Mutating a minibinder against NAD(P)H dehydrogenase subunit J

The target is NAD(P)H dehydrogenase subunit J from Bacillota.

Target sequence: MPGSSIPSTVIDGLKDKFPAIEVSENLTITVPEAELLSFMRELRDNPDYDFNFLTNLTAVDYPDNFTVIYNLVSFKYGYTLMAKVNLGKDEPAVSSLTSLWGSADWQEREVYDLFGIIFTGRHNLTRILLEDGFAGYPLRKDFQWVGGRE

Starting binder: QLPEEFIFLNSSVEKDSQDDEKEEELQKLVDYLRSRGIDAIVIRLEDDYYLVFNYRFEGGDIFRAKRFPSN

Predicted complex (target, then binder):
């Protein structure tokens, strides 16, 4: 299953503008954390790309890192794009995309709530699923239930 | 949409004790979410667990799945 559905010329153009991105065989684009916001702004604002919808924003806890995964759609061209950023587990943080797509707001809150990944440069990064006083982040592999051990 | 036989095949295949502990921990999360009025289940597809949940936000229903890999 392809990660992205975009022409190779679009991929090549993105690699020219952002030479540090990595593109997998299934066309998933891995973006360095430091370049994420500028990469995403280019996708939204350049009329040759016009990615106007962030349809999914989620995360996975792997043995050595967290990965944040983004799915984008351009209705103008019928493109779909999967991007990801890998974060170290010590103080995991990445730029918020709420300045680009409104749907990032609640999806970043879900990821914060369950994984404890900080999305920087936004307002009101608060829990959306767990109660405010809940201790910890239950989708982390190192999470231990202390109050729920029945 | 995943085929139903993936679910049955994976759930019936015996896994090591680490898989049982992970499923139990995720079930506790499901129970907690349900206690807060959030519909939730954990499912297993191949070697991965997925937390699947549905909640209301700004007048709409939001369906989500979060992947919890075995490794």
């Amino acid at each position: 299953m392809p990660g992205s559905s975009i022409p190779s010329t679009v991929i090549d153009g993105l690699k020219d503008k952002f030479p540090a991105i990595e593109v997998s065989e299934n066309l998933t684009i891995t973006v360095p954390e430091a370049e994420l916001l500028s990469f995403m702004r280019e996708l939204r604002d350049n009329p040759d790309y016009d990615f106007n919808f962030l349809t999914n924003l989620t995360a996975v806890d792997y043995p050595d890192n967290f990965t944040v995964i983004y799915n984008l759609v351009s209705f103008k061209y019928g493109y779909t794009l999967m991007a990801k950023v890998n974060l170290g587990k010590d103080e995991p943080a990445v730029s918020s995309l709420t300045s680009l797509w409104g749907s990032a707001d609640w999806q970043e809150r879900e990821v914060y709530d369950l994984f404890g990944i900080i999305f920087t440069g936004r307002h009101n990064l608060t829990r959306i699923l767990l109660e405010d006083g809940f201790a910890g982040y239950p989708l982390r592999k190192d999470f231990q239930w202390v109050g729920g051990r029945e | 949409q995943l085929p139903e036989e993936f679910i049955f095949l994976n759930s019936s295949v015996e896994k090591d004790s680490q898989d049982d502990e992970k499923e139990e921990e995720l079930q506790k999360l499901v129970d907690y979410l349900r206690s807060r009025g959030i519909d939730a289940i954990v499912i297993r597809l191949e070697d991965d667990y997925y937390l699947v949940f549905n909640y209301r936000f700004e007048g709409g229903d939001i369906f989500r799945a979060k992947r919890f890999p075995s490794n």

All structures and binding outcomes here are computed, not measured.

Trial 1. Does E25K+K66H make the binder less effective? Its helical Glu25 touches target Trp145, while its strand residue Lys66 forms a salt bridge with target Glu110 and contacts Thr58, Leu114 and Leu139.

Prediction: No, far more effective, and this becomes the reference. Lys25 hydrogen-bonds to the target backbone at Arg140, Lys141 and Phe143, while His66 hydrogen-bonds to Thr58 and Glu110. Backbone carbonyls plausibly suit lysine better than glutamate, though either mutation could be responsible.

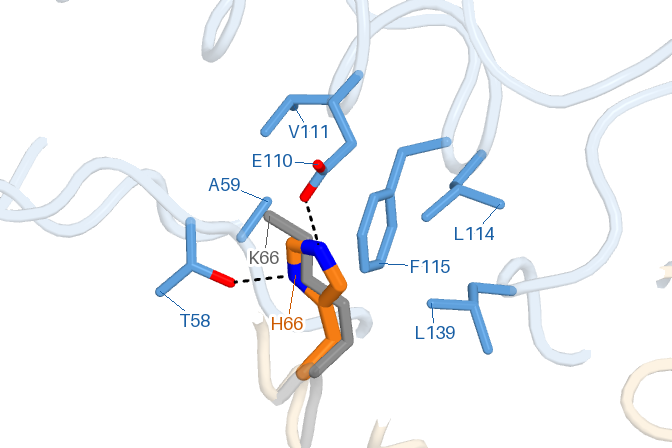
K66H near target Thr58, Glu110 and Leu114, with the old side chain gray, the new orange and target residues blue. Only one of the repeated predictions is pictured each time, with dashes for its possible hydrogen bonds; some don't hold up in repeat predictions, and the text doesn't count them.

Trial 2. Would F53S+R67V give a better binder? On the binder's strands, Phe53 lies against target Glu110, Leu114 and Leu129, and Arg67 hydrogen-bonds to target Tyr62.

Prediction: No, a roughly equivalent one. Ser53 makes no lasting contact, and Val67 meets target Val60 instead. Neither old side chain seems essential, unless a gain masks a loss.

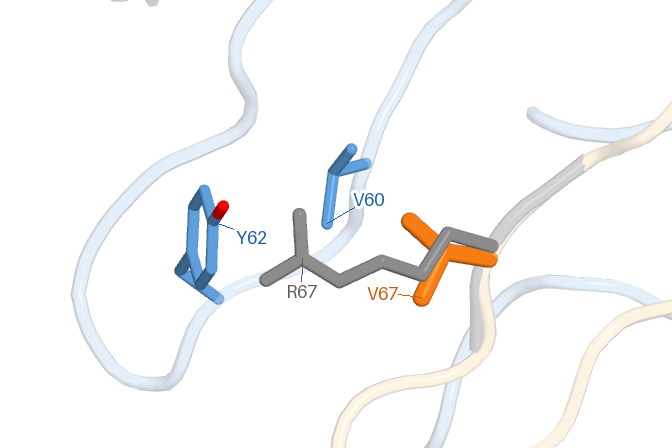
R67V beside target Val60 and Tyr62.

Trial 3. Is F57Y+I62G expected to strengthen, weaken or preserve binding? Binder strand residues Phe57 and Ile62 both touch target Trp106, and Phe57 also reaches Ile128.

Prediction: Roughly preserve it. Gly62 loses contact. Tyr57 keeps the ring's partners and hydrogen-bonds to target Glu110, perhaps compensating for binder Tyr55, which loses that bond.

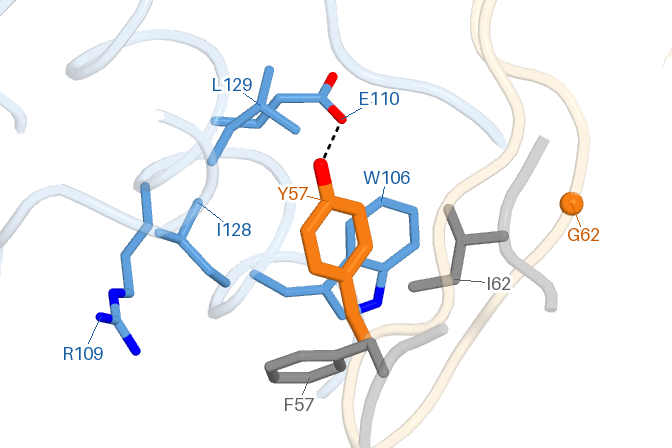
F57Y+I62G near target Trp106, Glu110 and Ile128.

Trial 4. What does L29Y+P69A do to affinity? The binder's helical Leu29 nestles against target Pro138, Leu139 and Trp145, and its loop residue Pro69 meets target Val60, Tyr62 and Lys141.

Prediction: Reduces it sharply, with no reliable bound arrangement emerging. Tyrosine may crowd leucine's niche, or alanine may loosen the loop.

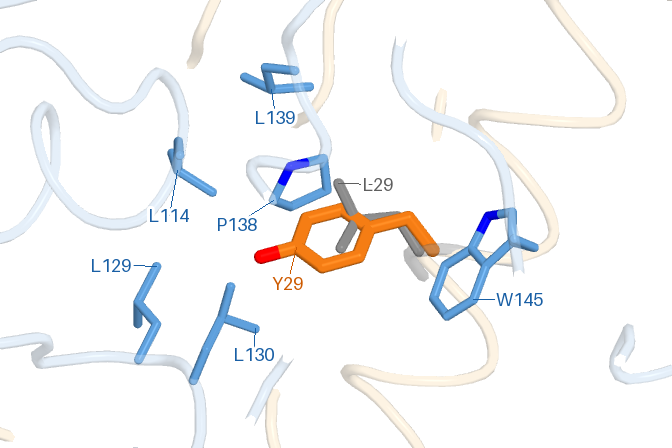
L29Y near target Pro138, Leu139 and Trp145.

Trial 5. Consider L51Y+Y55S. Does it raise, lower or preserve binding? On one binder strand, Leu51 touches target Leu139, while Tyr55 hydrogen-bonds to target Glu110 and covers Ile128 and Leu129.

Prediction: Lowers it greatly. Tyr51 still reaches Leu139, but Ser55 only grazes target Trp106. Serine is probably too short to replace either the ring or its distant hydroxyl, although Tyr51 may also contribute.

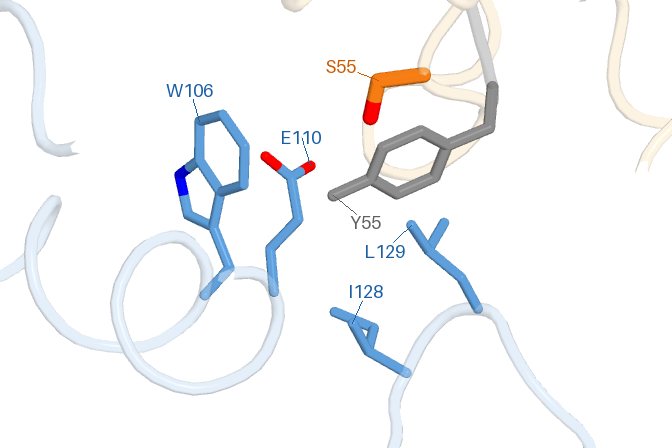
Y55S near target Trp106, Glu110, Ile128 and Leu129.

Trial 6. Would F57Y+R67I compromise the binder's hold? Its Phe57 rests against target Trp106 and Ile128, and its Arg67 bonds to target Tyr62.

Prediction: Unlikely; the hold probably stays about the same. Tyr57 keeps the ring contacts, and Ile67 touches target Val60. As with valine, a nonpolar contact seems an adequate trade for arginine's bond.

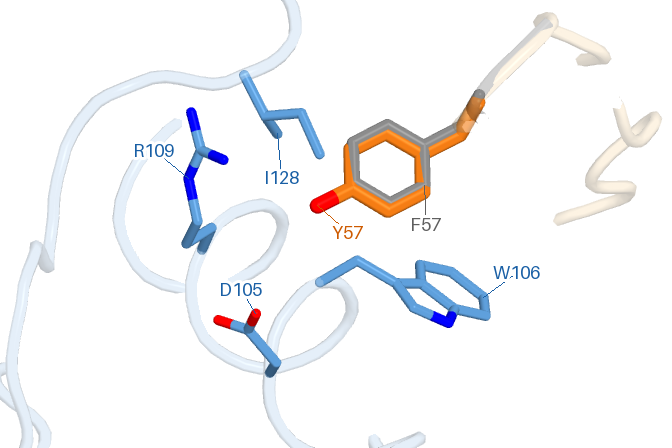
F57Y near target Trp106 and Ile128.

Trial 7. Does L29M+Y55W make the binder less effective? Its Leu29 contacts target Pro138, Leu139 and Trp145, and its Tyr55 bonds to target Glu110 beside Ile128 and Leu129.

Prediction: Yes, less effective. Met29 misses Leu139, and Trp55 gains target Trp106 but drops the Glu110 bond. Binder Ile38 and Phe53 also lose contacts, suggesting that these shapes disturb the surrounding fit.

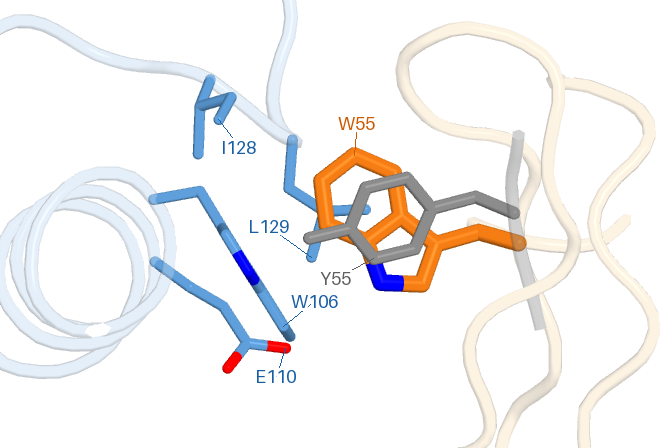
Y55W near target Trp106, Glu110, Ile128 and Leu129.

Trial 8. Would F57M+F68M give a better binder? Its Phe57 touches target Trp106 and Ile128, while Phe68, on the next strand, touches target Leu139 and Lys141.

Prediction: No, a comparable one. Met57 keeps only Trp106 and Met68 only Leu139. Flexible nonpolar chains apparently cover enough surface to stand in for these rings.

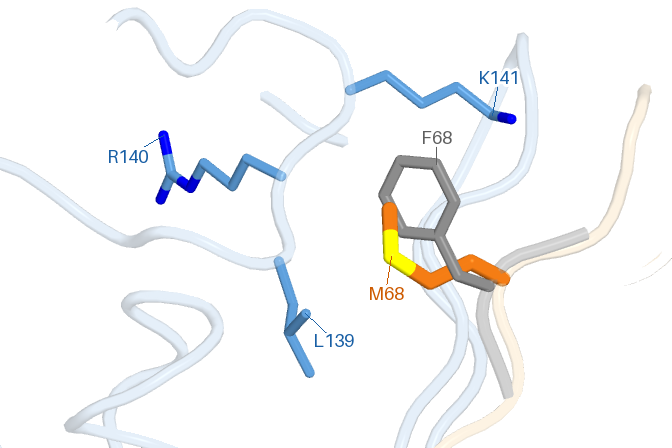
F68M near target Leu139, Arg140 and Lys141.

Trial 9. Is F57L+S70K expected to strengthen, weaken or preserve binding? Binder Phe57 sits against target Trp106 and Ile128, and Ser70, in the binder's tail, just brushes target Lys141.

Prediction: Weaken it greatly. Neither new residue holds a contact, the binder shifts, and its Lys25 loses bonds to target Lys141 and Trp145. Leucine may lack methionine's reach, or Lys70 may repel Lys141.

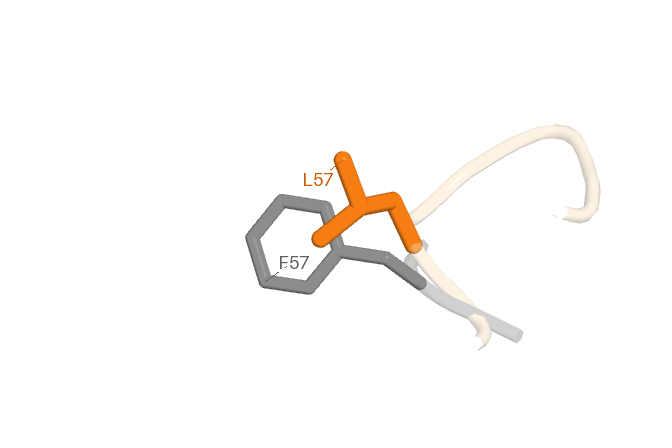
F57L, with the reference overlaid on the variant's pose and no target residue near enough to draw.

Trial 10. What does K25E+L29E do to affinity? Binder Lys25 bonds to the backbone of the target's Arg140–Phe143 loop, and binder Leu29 meets target Pro138, Leu139 and Trp145.

Prediction: Reduces it sharply, leaving no dependable model of the complex. The starting binder docked with Glu25, so the likelier cause is Glu29, which would push a charge into a nonpolar patch.

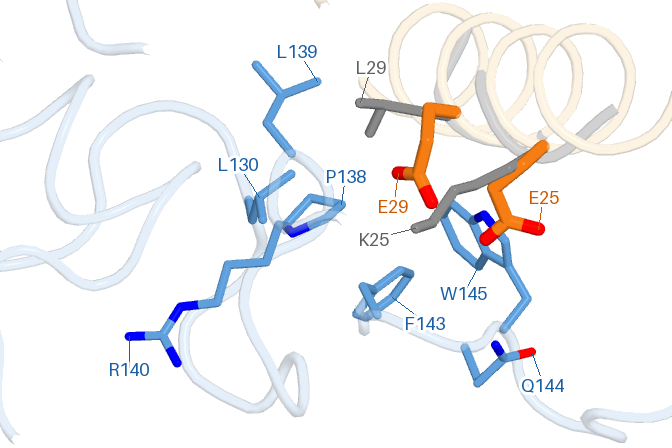
K25E+L29E overlaid on the reference pose, near target Leu139, Arg140 and Trp145.

Trial 11. Consider K25Y+I62Y. Does it raise, lower or preserve binding? Binder Lys25 bonds to the target backbone at Arg140, Lys141 and Phe143, and binder Ile62 touches target Trp106.

Prediction: Lowers it. Binder Tyr62 keeps Trp106, while Tyr25 lies against target Phe143 and Trp145 and bonds to the Pro138 and Arg140 backbone. A neutral hydroxyl may suit this loop less than lysine's charged tip, though the second mutation clouds that inference.

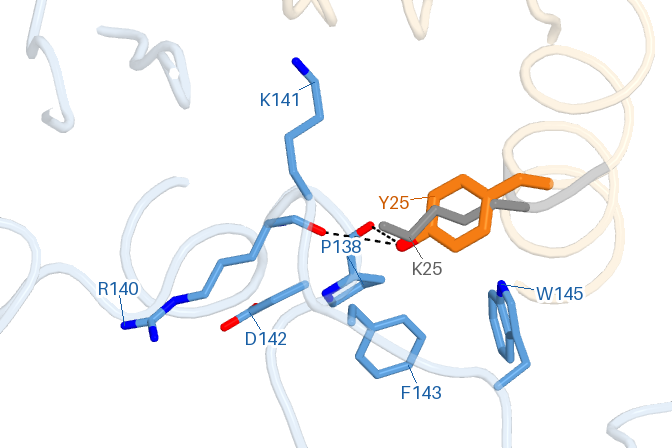
K25Y near target Pro138, Arg140, Phe143 and Trp145.

Trial 12. Would E24Y+L29I compromise the binder's hold? In its helix, Glu24 has no stable target partner, while Leu29 contacts target Pro138, Leu139 and Trp145.

Prediction: Yes, probably. Tyr24 finds no partner either, and Ile29, like methionine, misses Leu139. This suggests that leucine's particular shape matters beyond its nonpolar character.

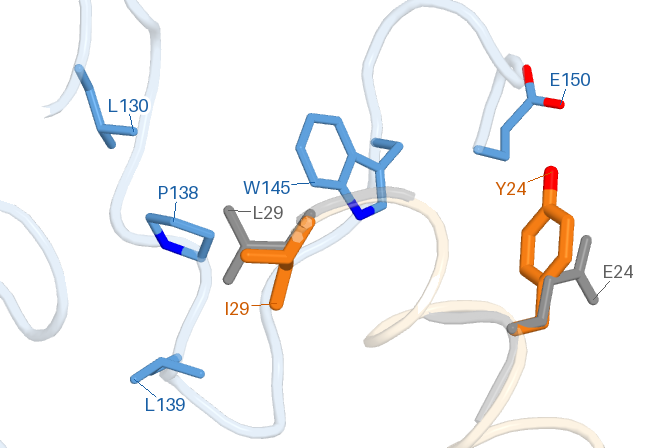
E24Y+L29I, with target Pro138, Leu139 and Trp145.

Trial 13. Does K28L+R67I make the binder less effective? Its helical Lys28 leans on target Trp145, and its Arg67 bonds to target Tyr62.

Prediction: No, about equally effective. Leu28 keeps Trp145, and Ile67 again meets target Val60. Lysine's hydrocarbon stem, more than its charge, probably supplies the tryptophan contact.

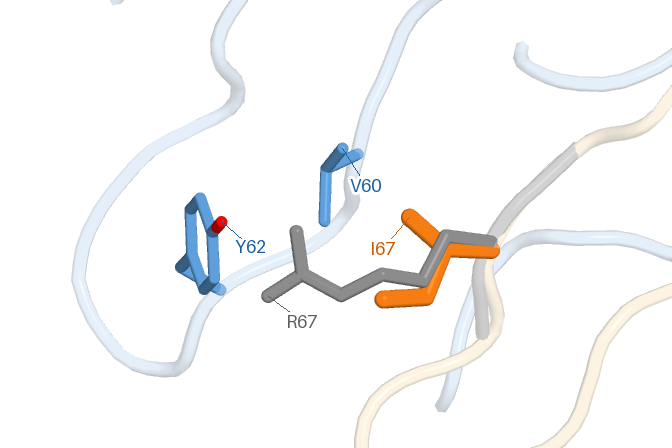
R67I beside target Val60 and Tyr62.

Trial 14. Would R64N+H66S give a better binder? Its strand residue Arg64 forms a salt bridge with target Glu110 and hydrogen-bonds to Asn56, Gln107 and the Leu57 backbone. Binder His66 bonds to target Thr58 and Glu110 and touches Leu114 and Leu139.

Prediction: No, a far worse one, for which no trustworthy placement is found. The shorter side chains probably cannot span the polar network or fill the space beside it.

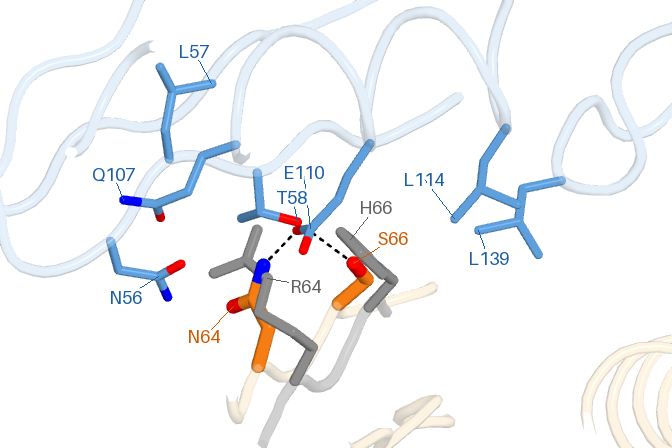
R64N+H66S near target Asn56, Thr58, Gln107 and Glu110.

Trial 15. Is F53L+R64E expected to strengthen, weaken or preserve binding? Binder Phe53 touches target Glu110, Leu114 and Leu129, while binder Arg64 pairs with Glu110 amid its hydrogen bonds.

Prediction: Weaken it. Leu53 loses Leu114, and Glu64 gives up arginine's bonds and brings a negative charge close to Glu110. Since even serine was tolerated at 53, the charge reversal is the likelier cause.

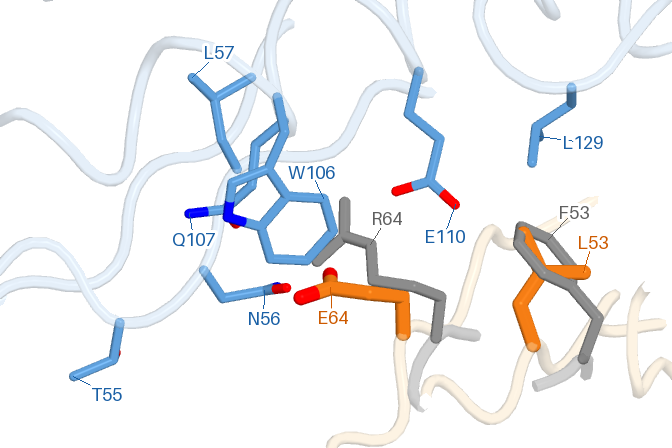
F53L+R64E near target Trp106, Glu110 and Leu129.

Trial 16. What does H66F+F68Y do to affinity? Binder His66 bonds to target Thr58 and Glu110 and touches Leu114 and Leu139, while binder Phe68 contacts target Leu139 and Lys141.

Prediction: Raises it, and this becomes the reference. Phe66 gives up the hydrogen bonds but adds target Val111 and Phe115 to its nonpolar neighbors. Tyr68 keeps the same partners. Better filling of a hydrophobic pocket is the probable reason, though the mutations are not tested separately.

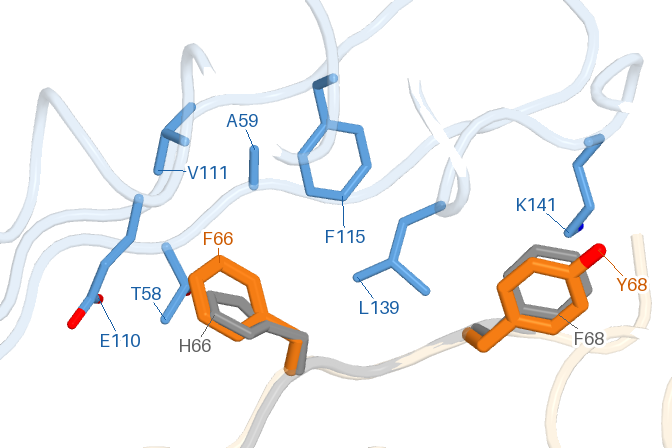
H66F+F68Y near target Val111, Phe115, Leu139 and Lys141.

Trial 17. Consider S12E+V13F. Does it raise, lower or preserve binding? Ser12 and Val13 lie in a binder loop with no lasting target contact.

Prediction: Roughly preserves it. Neither replacement engages the target, which probably explains why the added charge and bulk matter little.

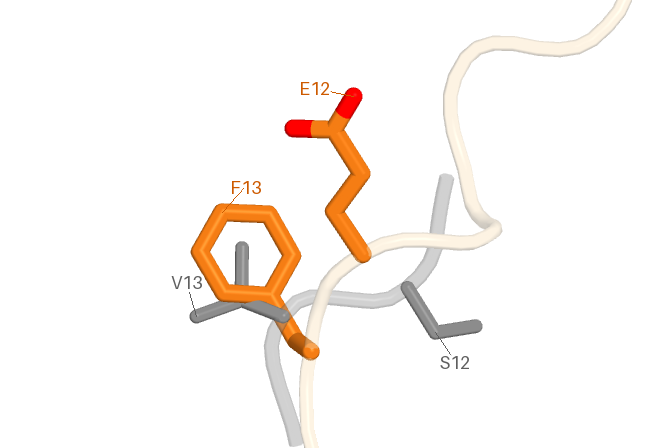
S12E+V13F, with no target residue near enough to draw.

Trial 18. Would L45E+R67P compromise the binder's hold? On its strands, Leu45 makes no regular target contact and Arg67 bonds to target Tyr62.

Prediction: Yes, probably. Glu45 stays off the interface, and Pro67 touches target Val60 as the tolerated valine and isoleucine did, so contacts do not explain the loss. Proline may distort the strand, or Glu45 may unsettle the fold.

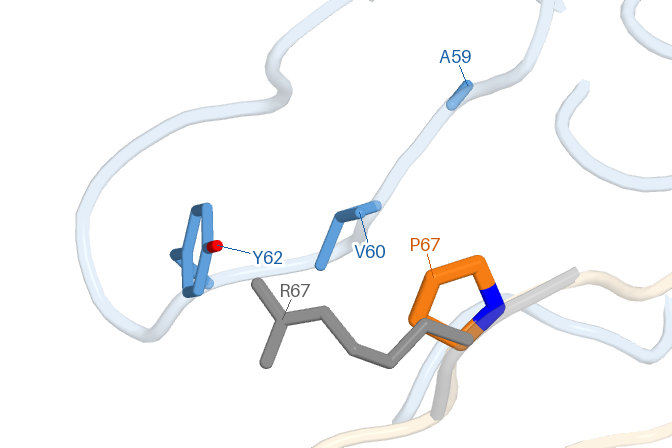
R67P near target Ala59, Val60 and Tyr62.

The best design overall comes from trial 16. It carries E25K+K66F+F68Y relative to the start and is predicted to bind far better, with a confidently modelled interface.

Final binder: QLPEEFIFLNSSVEKDSQDDEKEEKLQKLVDYLRSRGIDAIVIRLEDDYYLVFNYRFEGGDIFRAFRYPSN

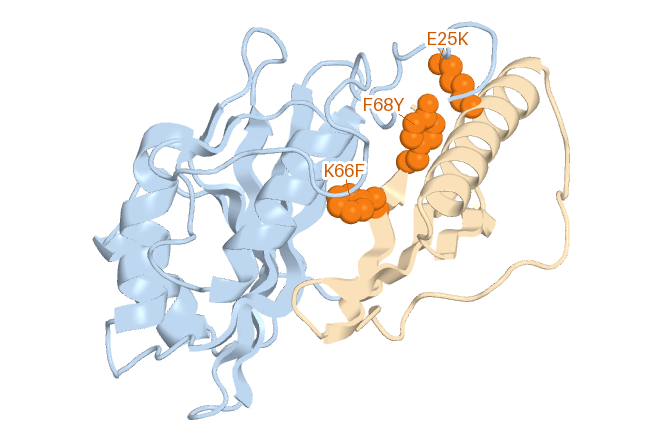
The final complex, with the target pale blue, the binder pale orange and side chains that differ from the start as orange spheres.

For this target, the predictions favor nonpolar packing flanked by well-placed positive charges. On the binder's helix, that means lysine at 25 for the backbone of the target's Lys141 loop, and leucine at 29 against target Pro138, Leu139 and Trp145. Binder Tyr32 and Arg36 also contact the target around Glu131, but go untested. On the strands, it means tyrosine at 55 and arginine at 64 around target Glu110, and phenylalanine at 66 in the pocket lined by target Val111, Leu114, Phe115 and Leu139.

Binder positions 28, 53 and 62 appear more forgiving, while 57 and 68 accept phenylalanine, tyrosine or methionine, and 67 accepts arginine, valine or isoleucine. The predictions argue against replacing Leu29, shortening the side chains at 55, 64 or 66, putting an acid at 64 beside target Glu110, introducing proline at 67, or combining F57L+S70K. Because every trial pairs mutations, each single-position preference remains an inference.